# Antibody Fv substitutions against Fe2+ transport system protein A

Target, Fe2+ transport system protein A from Pleurocapsales: MLTQGFTVQYSPLDFLATKTQGVIMAIRNKDERVVKKLLAMGVHKGMHITLEQRFPSFLIKVGRTRIAIDRDIARSIKVRVIGK

Starting Fv, with heavy (HC) and light (LC) chains each numbered sequentially: VH: EVHLQQSGPELVKPGASVKMSCKTSGYTFTDYDMHWMKQSHGKSLEWIGGIFLKKDDITYNQKFKVRATLTVGRSSSTAYMDLRSLTSEDSAVYYCVRAVIKKDKDKLVWGAGTTVTVSS VL: DIVLTQSPGSLTVSLGQRATISCRASESLYAFDVDYLHWYQQKPGQSPKLLIYRASNLDFGIPARFNGSGSGTDFALTINPVEADDVATYFCQQGLITPVTFGGGTKLEIK

The two are predicted to dock like this:
Amino acid sequence: MLTQGFTVQYSPLDFLATKTQGVIMAIRNKDERVVKKLLAMGVHKGMHITLEQRFPSFLIKVGRTRIAIDRDIARSIKVRVIGK
Amino acid sequence: EVHLQQSGPELVKPGASVKMSCKTSGYTFTDYDMHWMKQSHGKSLEWIGGIFLKKDDITYNQKFKVRATLTVGRSSSTAYMDLRSLTSEDSAVYYCVRAVIKKDKDKLVWGAGTTVTVSS
Amino acid sequence: DIVLTQSPGSLTVSLGQRATISCRASESLYAFDVDYLHWYQQKPGQSPKLLIYRASNLDFGIPARFNGSGSGTDFALTINPVEADDVATYFCQQGLITPVTFGGGTKLEIK
């Protein structure tokens, strides 16, 4: 969705600058195995997330978990930005 | 259809600076990351740094951070790299590289390279 | 930085034979079901050309005689059978963490 005067409330992770901090608001991926694996690793709604790297992979930190993910998975994570 | 056109060869003296360009066409300039790679003759490649244009987010390889500056001219869809305080070790081909998403995979599109020769 | 060690540095084979190039990473390149190791071919005067991405996947248009294998820290590129067009230098590249790093290269020649 893009319209005049509208601001996207949540951002997909792959649109964030490095060192951006936020809260995970949703994880939306058609492959439920991806969602279940993220959950098992402690990556779920309500967790604080930091984007540490966007190239060559997306490196995220959530709690004590640091993992690299590809762009498709990063796009699935919807974030409310808090700061840098 | 994606094209990266790099500026022509440079012959410079030690201590000089060089600014090279990478003009893009065939896609939206700001939607992708732009990166620069160095390749000395007969050797491997080194990543210099990159910029995510949508957020003006610049990252550098610490090895190059002091001497390299990445900039963009948005109206001309052109990325620039400025290297300063050149030595013979900076003689190399410098590539601009663009990550392009094609069917959800990252594919790098490479320019043809800019040859820099540092000669005393 | 992740160091990639390729071996051999150069390799000479006869047409029709198998060539194998290894790449060892100083750290595991595996994350979230992906091995972030890529293989490139480079001919003189040209930019690098992607052959294999994520350890074992052929890029579009790459012949099936190219094969990538391995996981974690140990990877191989196999060319079987070797053809004249394969004379080039081959690089592995890790796509896991900055700085992006490449192996030292392997020059393939035909005797």
């Amino acid at each position: 969705m893009l319209t005049q005067g509208f601001t996207v409330q949540y951002s997909p992770l792959d649109f964030l600058a490095t060192k951006t901090q936020g809260v995970i608001m949703a994880i939306r991926n058609k492959d439920e195995r991806v969602v279940k694996k993220l959950l098992a690793m402690g990556v779920h709604k309500g967790m604080h997330i930091t984007l540490e790297q966007r190239f060559p992979s997306f490196l995220i930190k959530v709690g004590r978990t640091r993992i690299a993910i590809d762009r498709d998975i990063a796009r699935s994570i919807k974030v409310r930005v808090i700061g840098k | 259809e994606v094209h990266l056109q790099q500026s022509g060869p440079e012959l410079v003296k030690p201590g000089a600076s060089v600014k090279m360009s990478c003009k893009t066409s065939g896609y939206t300039f700001t939607d992708y990351d732009m990166h620069w790679m160095k390749q000395s003759h007969g050797k491997s490649l080194e990543w210099i740094g990159g910029i995510f244009l949508k957020k003006d987010d610049i990252t550098y390889n610490q090895k190059f951070k002091v001497r390299a500056t990445l900039t963009v001219g948005r109206s001309s869809s052109t990325a620039y790299m400025d290297l300063r305080s050149l030595t013979s070790e900076d003689s190399a081909v410098y590539y601009c590289v663009r990550a392009v998403i094609k069917k959800d995979k990252d594919k790098l599109v490479w320019g043809a390279g800019t040859t820099v020769t540092v000669s005393s | 930085d992740i160091v990639l060690t390729q071996s051999p540095g150069s390799l000479t084979v006869s047409l029709g034979q198998r060539a194998t190039i290894s790449c060892r990473a100083s750290e595991s390149l595996y994350a979230f079901d992906v091995d972030y190791l890529h293989w490139y071919q480079q001919k003189p005067g040209q930019s690098p050309k992607l052959l294999i991405y994520r350890a074992s996947n052929l890029d579009f248009g790459i012949p099936a005689r190219f094969n990538g294998s391995g996981s974690g820290t140990d990877f191989a590129l196999t060319i079987n059978p070797v053809e004249a067009d394969d004379v080039a230098t081959y690089f592995c590249q890790q796509g896991l963490i900055t700085p992006v790093t490449f192996g030292g290269g392997t020059k393939l020649e035909i005797k």

All structures and binding outcomes here came from a predictive model, and none was measured.

## LC F32P + LC D33T

In the starting design, the initial reference, LC Phe32 lay against target Val34, Lys37, Leu38, Met41, Ile67, Ile69 and Ile73, while LC Asp33 formed a salt bridge with Lys37. Replacing both was predicted to impair binding severely.

The Fv docked differently, with LC Pro32 grazing target Tyr10 and LC Thr33 finding no stable partner. Losing a ring on a largely hydrophobic patch, along with the adjacent charge pair, probably removed an anchor.

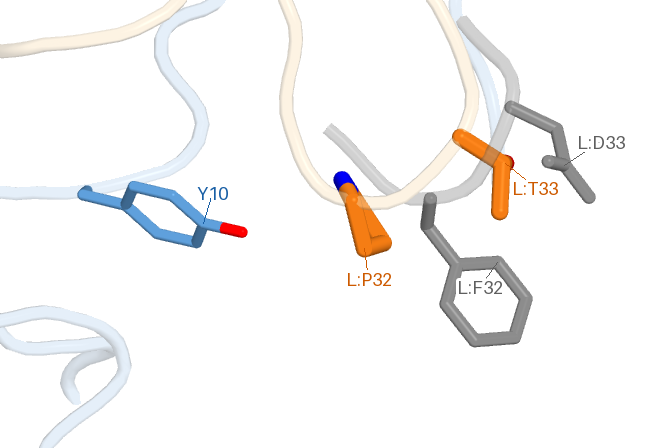
LC F32P + LC D33T near target Tyr10, with the old binder overlaid on the new pose, old side chains gray, new ones orange and target residues blue. Here and below, any dashes link polar atoms that lie close in one sampled model; the description keeps to bonds found in a majority of the models.

## HC H35M + HC D57Y

HC His35 rested on target Phe55. HC Asp57 touched target Ala17 and Thr18, hydrogen bonding to Thr18's side chain and backbone. Predicted affinity fell sharply for this candidate.

The pose changed, placing HC Met35 on target Phe6 and HC Tyr57 on target Val81. Tyrosine may be unable to reproduce aspartate's short-range hydrogen bonds, although either substitution could have displaced the Fv.

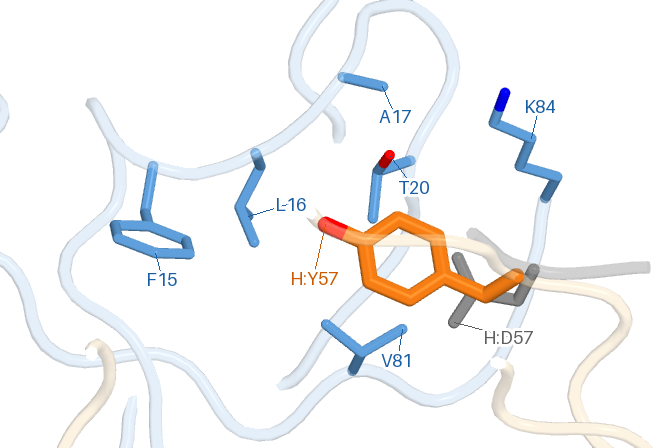
HC D57Y with target Phe15, Leu16, Ala17, Thr20, Val81 and Lys84, the old binder overlaid on the new pose.

## LC Y36R + LC I97L

LC Tyr36 contacted target Ser57 and hydrogen bonded to the backbone of target Asp70, while LC Ile97 brushed target Gln53 and Pro56. This pair was predicted to improve binding and became the reference.

LC Arg36 formed a salt bridge with target Asp70, lay against Ile69 and hydrogen bonded to the Ala68 backbone. LC Leu97 remained peripheral, and HC Leu108 gained contact with target Phe55. A long cation plausibly suited this mix of carboxylate and backbone partners, but its contribution was not isolated.

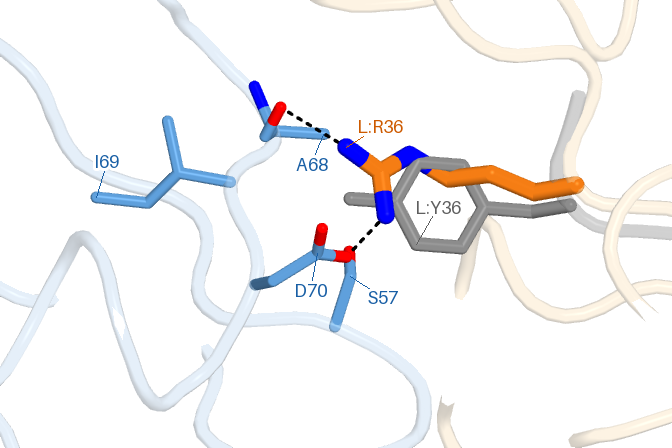
LC Y36R with target Ser57, Ala68, Ile69 and Asp70.

## HC D57G + LC F32W

HC Asp57 still held target Thr18, and LC Phe32 covered the patch around target Met41. By the model, the candidate was much less likely to bind.

LC Trp32 kept the same partners as phenylalanine, whereas HC Gly57 had no lasting contact. That points toward the lost Thr18 hydrogen bonds, though a poor fit of the larger ring could not be excluded.

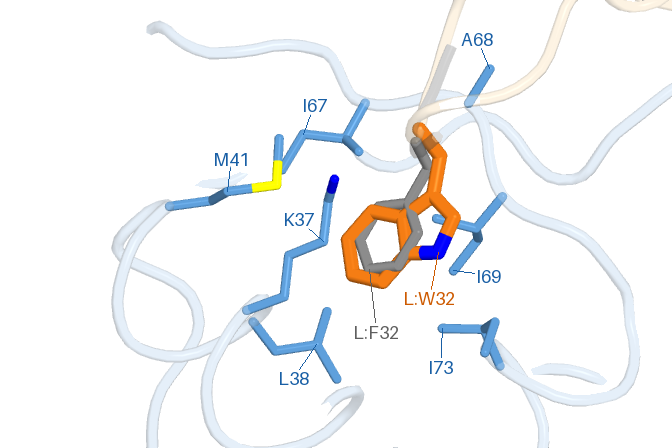
LC F32W with target Lys37, Leu38, Met41, Ile67, Ala68, Ile69 and Ile73.

## HC D106E + LC A31R

HC Asp106 sat near the like-charged target Asp70, and LC Ala31 only skimmed target Ala68. Predicted affinity was essentially unchanged, so the reference stayed.

The longer HC Glu106 reached target Arg71 for a salt bridge, and LC Arg31 leaned on target Ala68. Meanwhile, HC Leu108 lost target Phe55, which may have offset any gain.

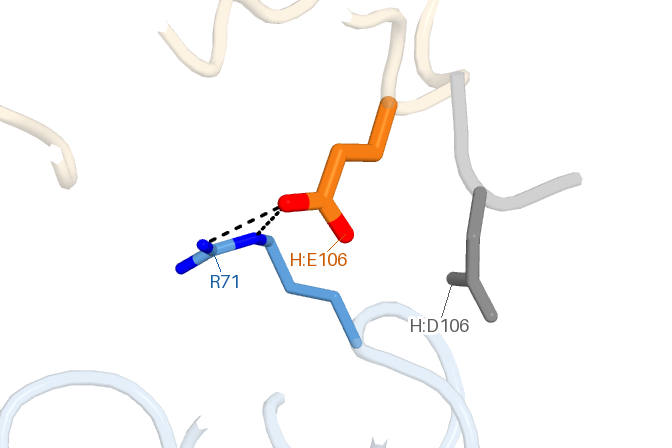
HC D106E with target Arg71, the old binder overlaid on the new pose.

## HC D104G + LC T98S

HC Asp104 had no consistent target partner. LC Thr98 touched target Gln53 and hydrogen bonded to it through its own backbone. Predicted affinity increased, and this candidate became the reference.

HC Gly104 made no stable contact either, and LC Ser98 preserved the existing ones. However, HC Asp106 traded its proximity to target Asp70 for a salt bridge with Arg71. Glycine may have let CDR-H3 settle more comfortably, but the substituted residues' own contacts did not explain the gain.

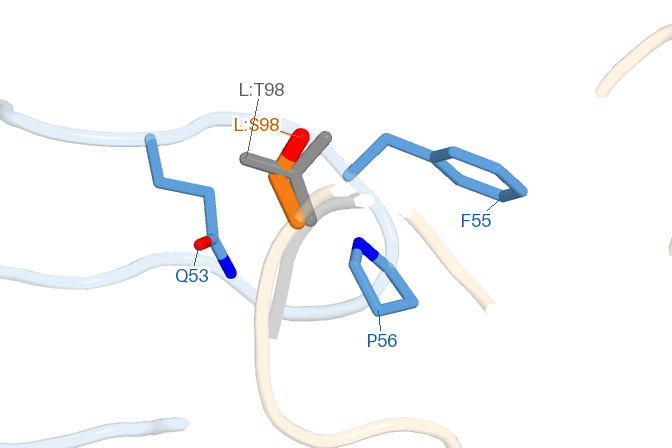
LC T98S with target Gln53, Phe55 and Pro56.

## LC A31S + LC R36Y

LC Ala31 was in marginal contact with target Ala68, while LC Arg36 engaged target Ala68, Ile69 and Asp70. The model found this candidate about as likely to bind, and it was not carried forward.

LC Tyr36 recovered its contacts with target Ser57 and the Asp70 backbone, while LC Ser31 hydrogen bonded to the Ala68 backbone. Serine may have taken over part of arginine's job. At least in this combination, arginine was dispensable.

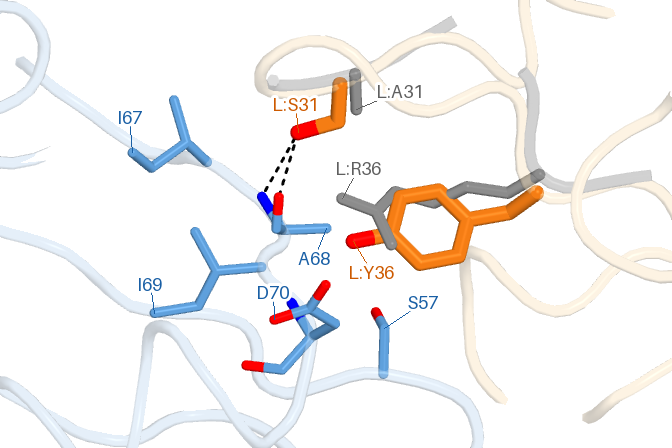
LC A31S + LC R36Y with target Ser57, Ile67, Ala68, Ile69 and Asp70.

## HC I101P + LC V100A

HC Ile101 lightly touched target Arg71 and Arg75, and LC Val100 lay against target Phe55 and Pro56. Predicted binding held level, leaving the reference in place.

HC Pro101 rested on target Arg71, and HC Gly104 gained a backbone hydrogen bond with target Asp72. LC Ala100 retained both of valine's partners, suggesting that a small nonpolar group was enough there.

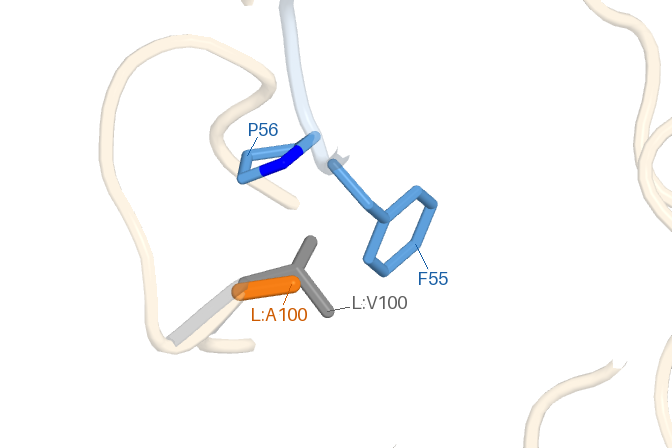
LC V100A with target Phe55 and Pro56.

## HC L108E + LC G95L

HC Leu108 contacted target Phe55, while LC Gly95 grazed target Pro56 and Ser57. These substitutions were predicted to impair binding.

LC Leu95 met target Pro56, but HC Glu108 found no stable partner, and HC Met37 also lost target Phe55. A carboxylate was probably a poor neighbor for that ring, although leucine's bulk could also have disturbed the fit.

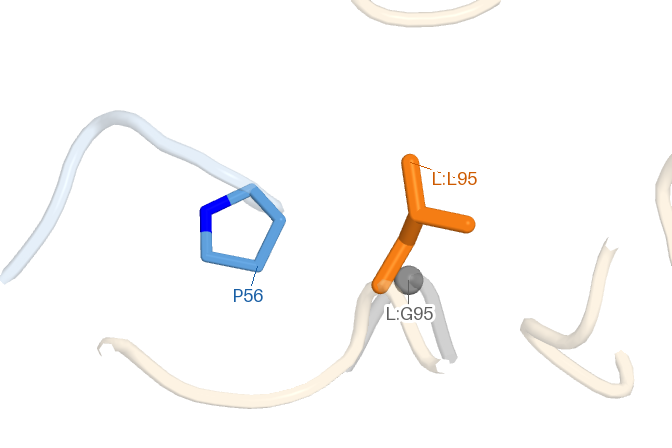
LC G95L with target Pro56.

## HC D33W + LC R36Q

HC Asp33 formed salt bridges with target Arg54 and Arg71, and LC Arg36 formed one with target Asp70. The candidate was far less likely to bind, by the model.

No reliable pose emerged, so new contacts could not be assigned. Since LC position 36 had tolerated an uncharged tyrosine, replacing the acid between the target arginines with a bulky ring was the likelier cause, though unproven.

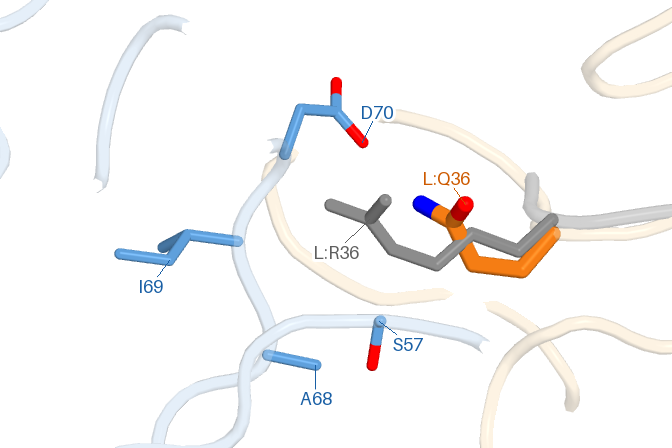
LC R36Q with target Ser57, Ala68, Ile69 and Asp70, the variant overlaid on the earlier design's pose.

## HC K54N + LC L96V

HC Lys54 lay on target Phe15, and the LC Leu96 backbone hydrogen bonded to target Gln53 and Ser57. Predicted affinity stayed about the same, and the reference was retained.

HC Asn54 and LC Val96 kept those interactions. Backbone hydrogen bonds depend little on side-chain identity if the loop holds its shape, which probably explained the tolerance for valine.

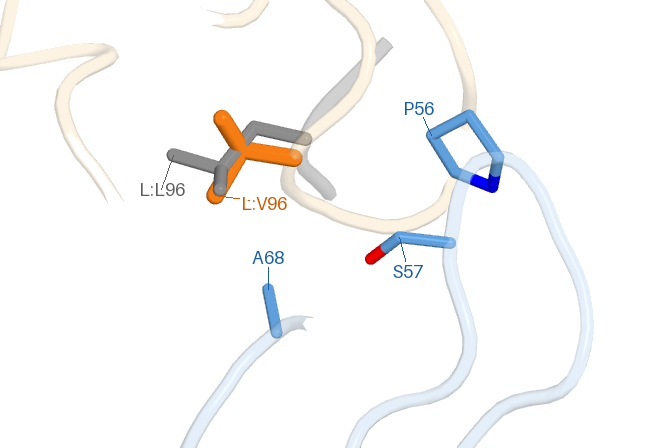
LC L96V with target Pro56, Ser57 and Ala68.

## LC F32L + LC R36E

LC Phe32 spanned the target's hydrophobic patch, and LC Arg36 paired with target Asp70. A large decrease in predicted affinity followed.

LC Leu32 reached only target Met41 and Ile69, and LC Glu36 had no steady partner. Reduced nonpolar coverage and an acid introduced near target Asp70 could both have contributed.

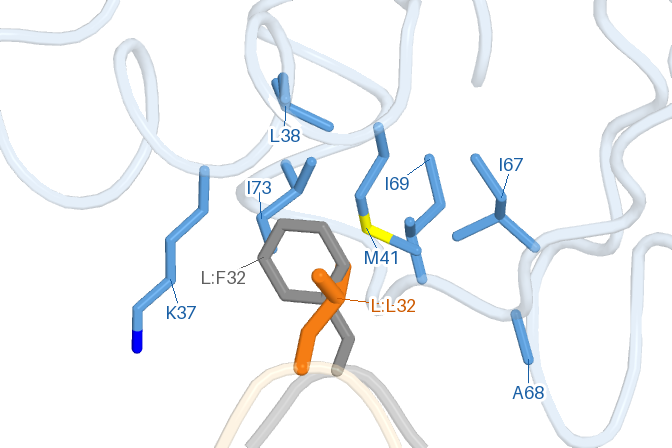
LC F32L with target Lys37, Leu38, Met41, Ile67, Ala68, Ile69 and Ile73.

## LC F32Y + LC S98R

The LC Phe32 contacts included target Ile67, while LC Ser98 bonded to target Gln53 through its backbone. The model rated this candidate less likely to bind.

LC Tyr32 kept most of the patch but lost target Ile67, and LC Arg98 preserved the Gln53 interactions. HC Asp106 lost its salt bridge with target Arg71 and again approached Asp70. Tyrosine's hydroxyl may have suited the nonpolar surface poorly, though arginine could have shared responsibility.

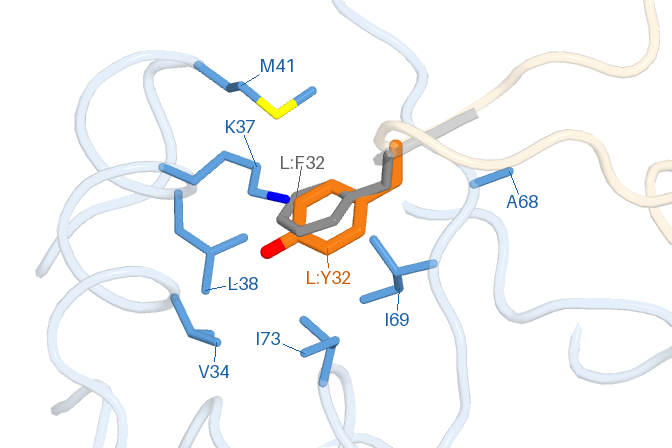
LC F32Y with target Val34, Lys37, Leu38, Met41, Ala68, Ile69 and Ile73.

## LC R54F + LC G95S

LC Arg54 formed a salt bridge with target Asp70, and LC Gly95 lay at the edge of target Pro56 and Ser57. No appreciable change in binding was predicted, and neither substitution was kept.

LC Phe54 rested against target Asp70, and LC Ser95 against target Pro56. The lost salt bridge may have been redundant because LC Arg36 also paired with Asp70.

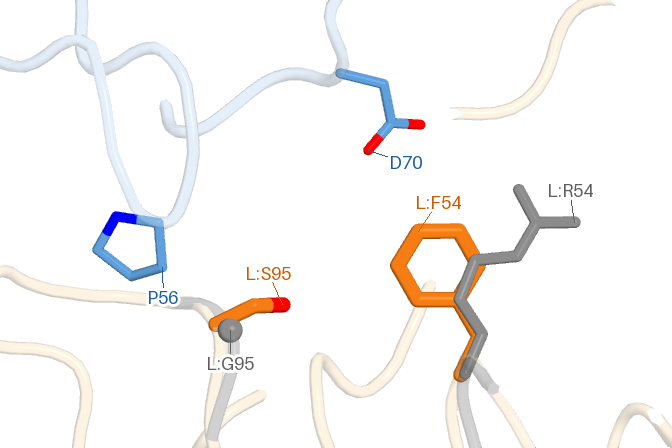
LC R54F + LC G95S with target Pro56 and Asp70.

## HC D57F + LC F32I

HC Asp57 supplied hydrogen bonds to target Thr18, and LC Phe32 filled the patch around target Met41. Changing both was predicted to impair binding greatly.

HC Phe57 touched target Leu16, Ala17 and Arg54 but offered no side-chain hydrogen bonds, and HC Asp33 lost its salt bridge with Arg54. Like leucine, LC Ile32 reached only target Met41 and Ile69. Both anchors were probably weakened.

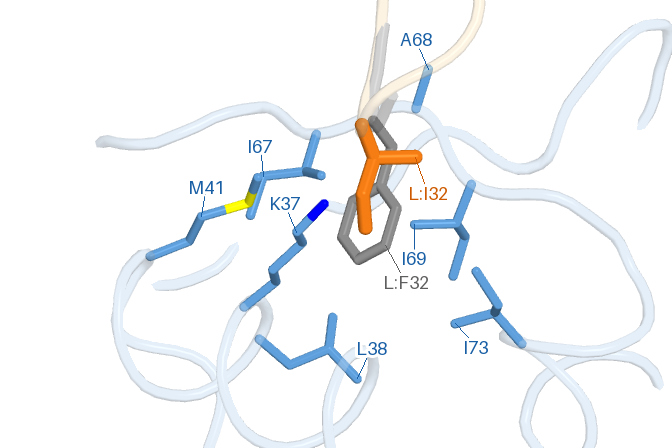
LC F32I with target Lys37, Leu38, Met41, Ile67, Ala68, Ile69 and Ile73.

## HC I101E + HC D106L

HC Ile101 skimmed target Arg71 and Arg75, while HC Asp106 formed a salt bridge with Arg71. Predicted affinity barely moved, and the reference stood.

HC Glu101 lay against target Arg71, near the like-charged Asp72, and HC Leu106 grazed target Phe55 and Pro56. HC Asp33 also lost its Arg71 bridge. The contacts did not explain this tolerance, but it suggested that neither Arg71 bridge was essential.

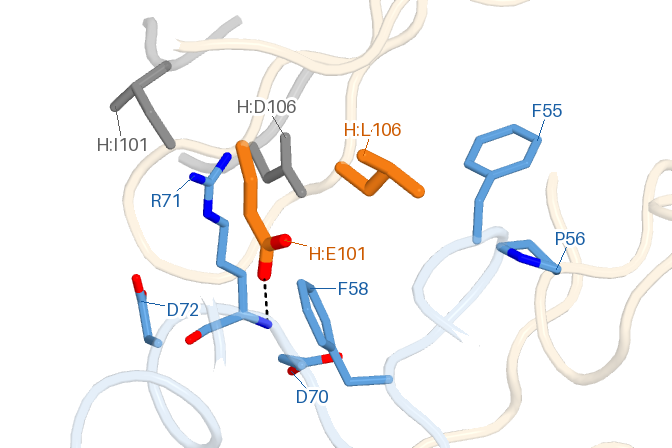
HC I101E + HC D106L with target Phe55, Pro56, Phe58, Asp70, Arg71 and Asp72, the old binder overlaid on the new pose.

## The resulting design and what the target wanted

The best design carried HC D104G + LC Y36R + LC I97L + LC T98S. It had a confidently modelled interface and much higher predicted affinity than the starting Fv.

Its sequence: VH: EVHLQQSGPELVKPGASVKMSCKTSGYTFTDYDMHWMKQSHGKSLEWIGGIFLKKDDITYNQKFKVRATLTVGRSSSTAYMDLRSLTSEDSAVYYCVRAVIKKGKDKLVWGAGTTVTVSS VL: DIVLTQSPGSLTVSLGQRATISCRASESLYAFDVDRLHWYQQKPGQSPKLLIYRASNLDFGIPARFNGSGSGTDFALTINPVEADDVATYFCQQGLLSPVTFGGGTKLEIK

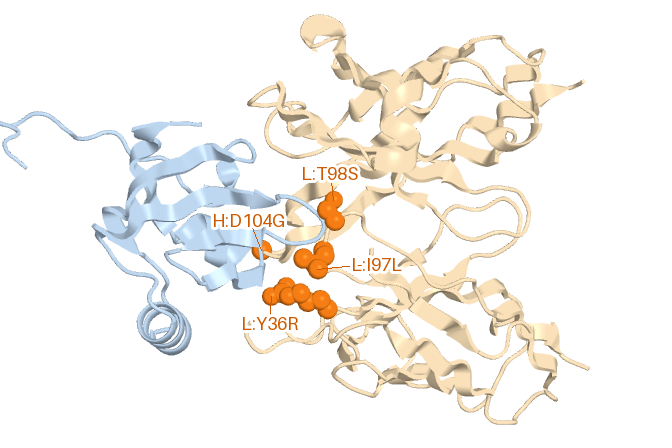
The whole final complex, with the target pale blue, the binder pale orange and side chains that differ from the start as orange spheres.

Because substitutions came in pairs, preferences at individual positions remained inferences. The predictions favored phenylalanine at LC 32, covering target Lys37, Leu38, Met41, Ile67, Ile69 and Ile73, and aspartate at HC 57 for hydrogen bonding to target Thr18. Every candidate that changed either lost predicted affinity. They also favored keeping aspartate at HC 33, facing target Arg54 and Arg71, and a largely nonpolar surround for target Phe55, supplied by HC His35, Met37, Trp47 and Leu108 and LC Val100.

At LC 36, the model favored a hydrogen-bond donor facing target Ala68 to Asp70, either arginine or tyrosine accompanied by LC Ser31. LC 96 and 98 contributed backbone hydrogen bonds to target Gln53 and allowed modest side-chain changes, while HC 101, HC 106 and LC 54 tolerated larger ones.

The predictions argued against smaller aliphatic residues or proline at LC 32, bulky rings at HC 33 or HC 57, and new acids beside target Phe55 or at LC 36 near target Asp70.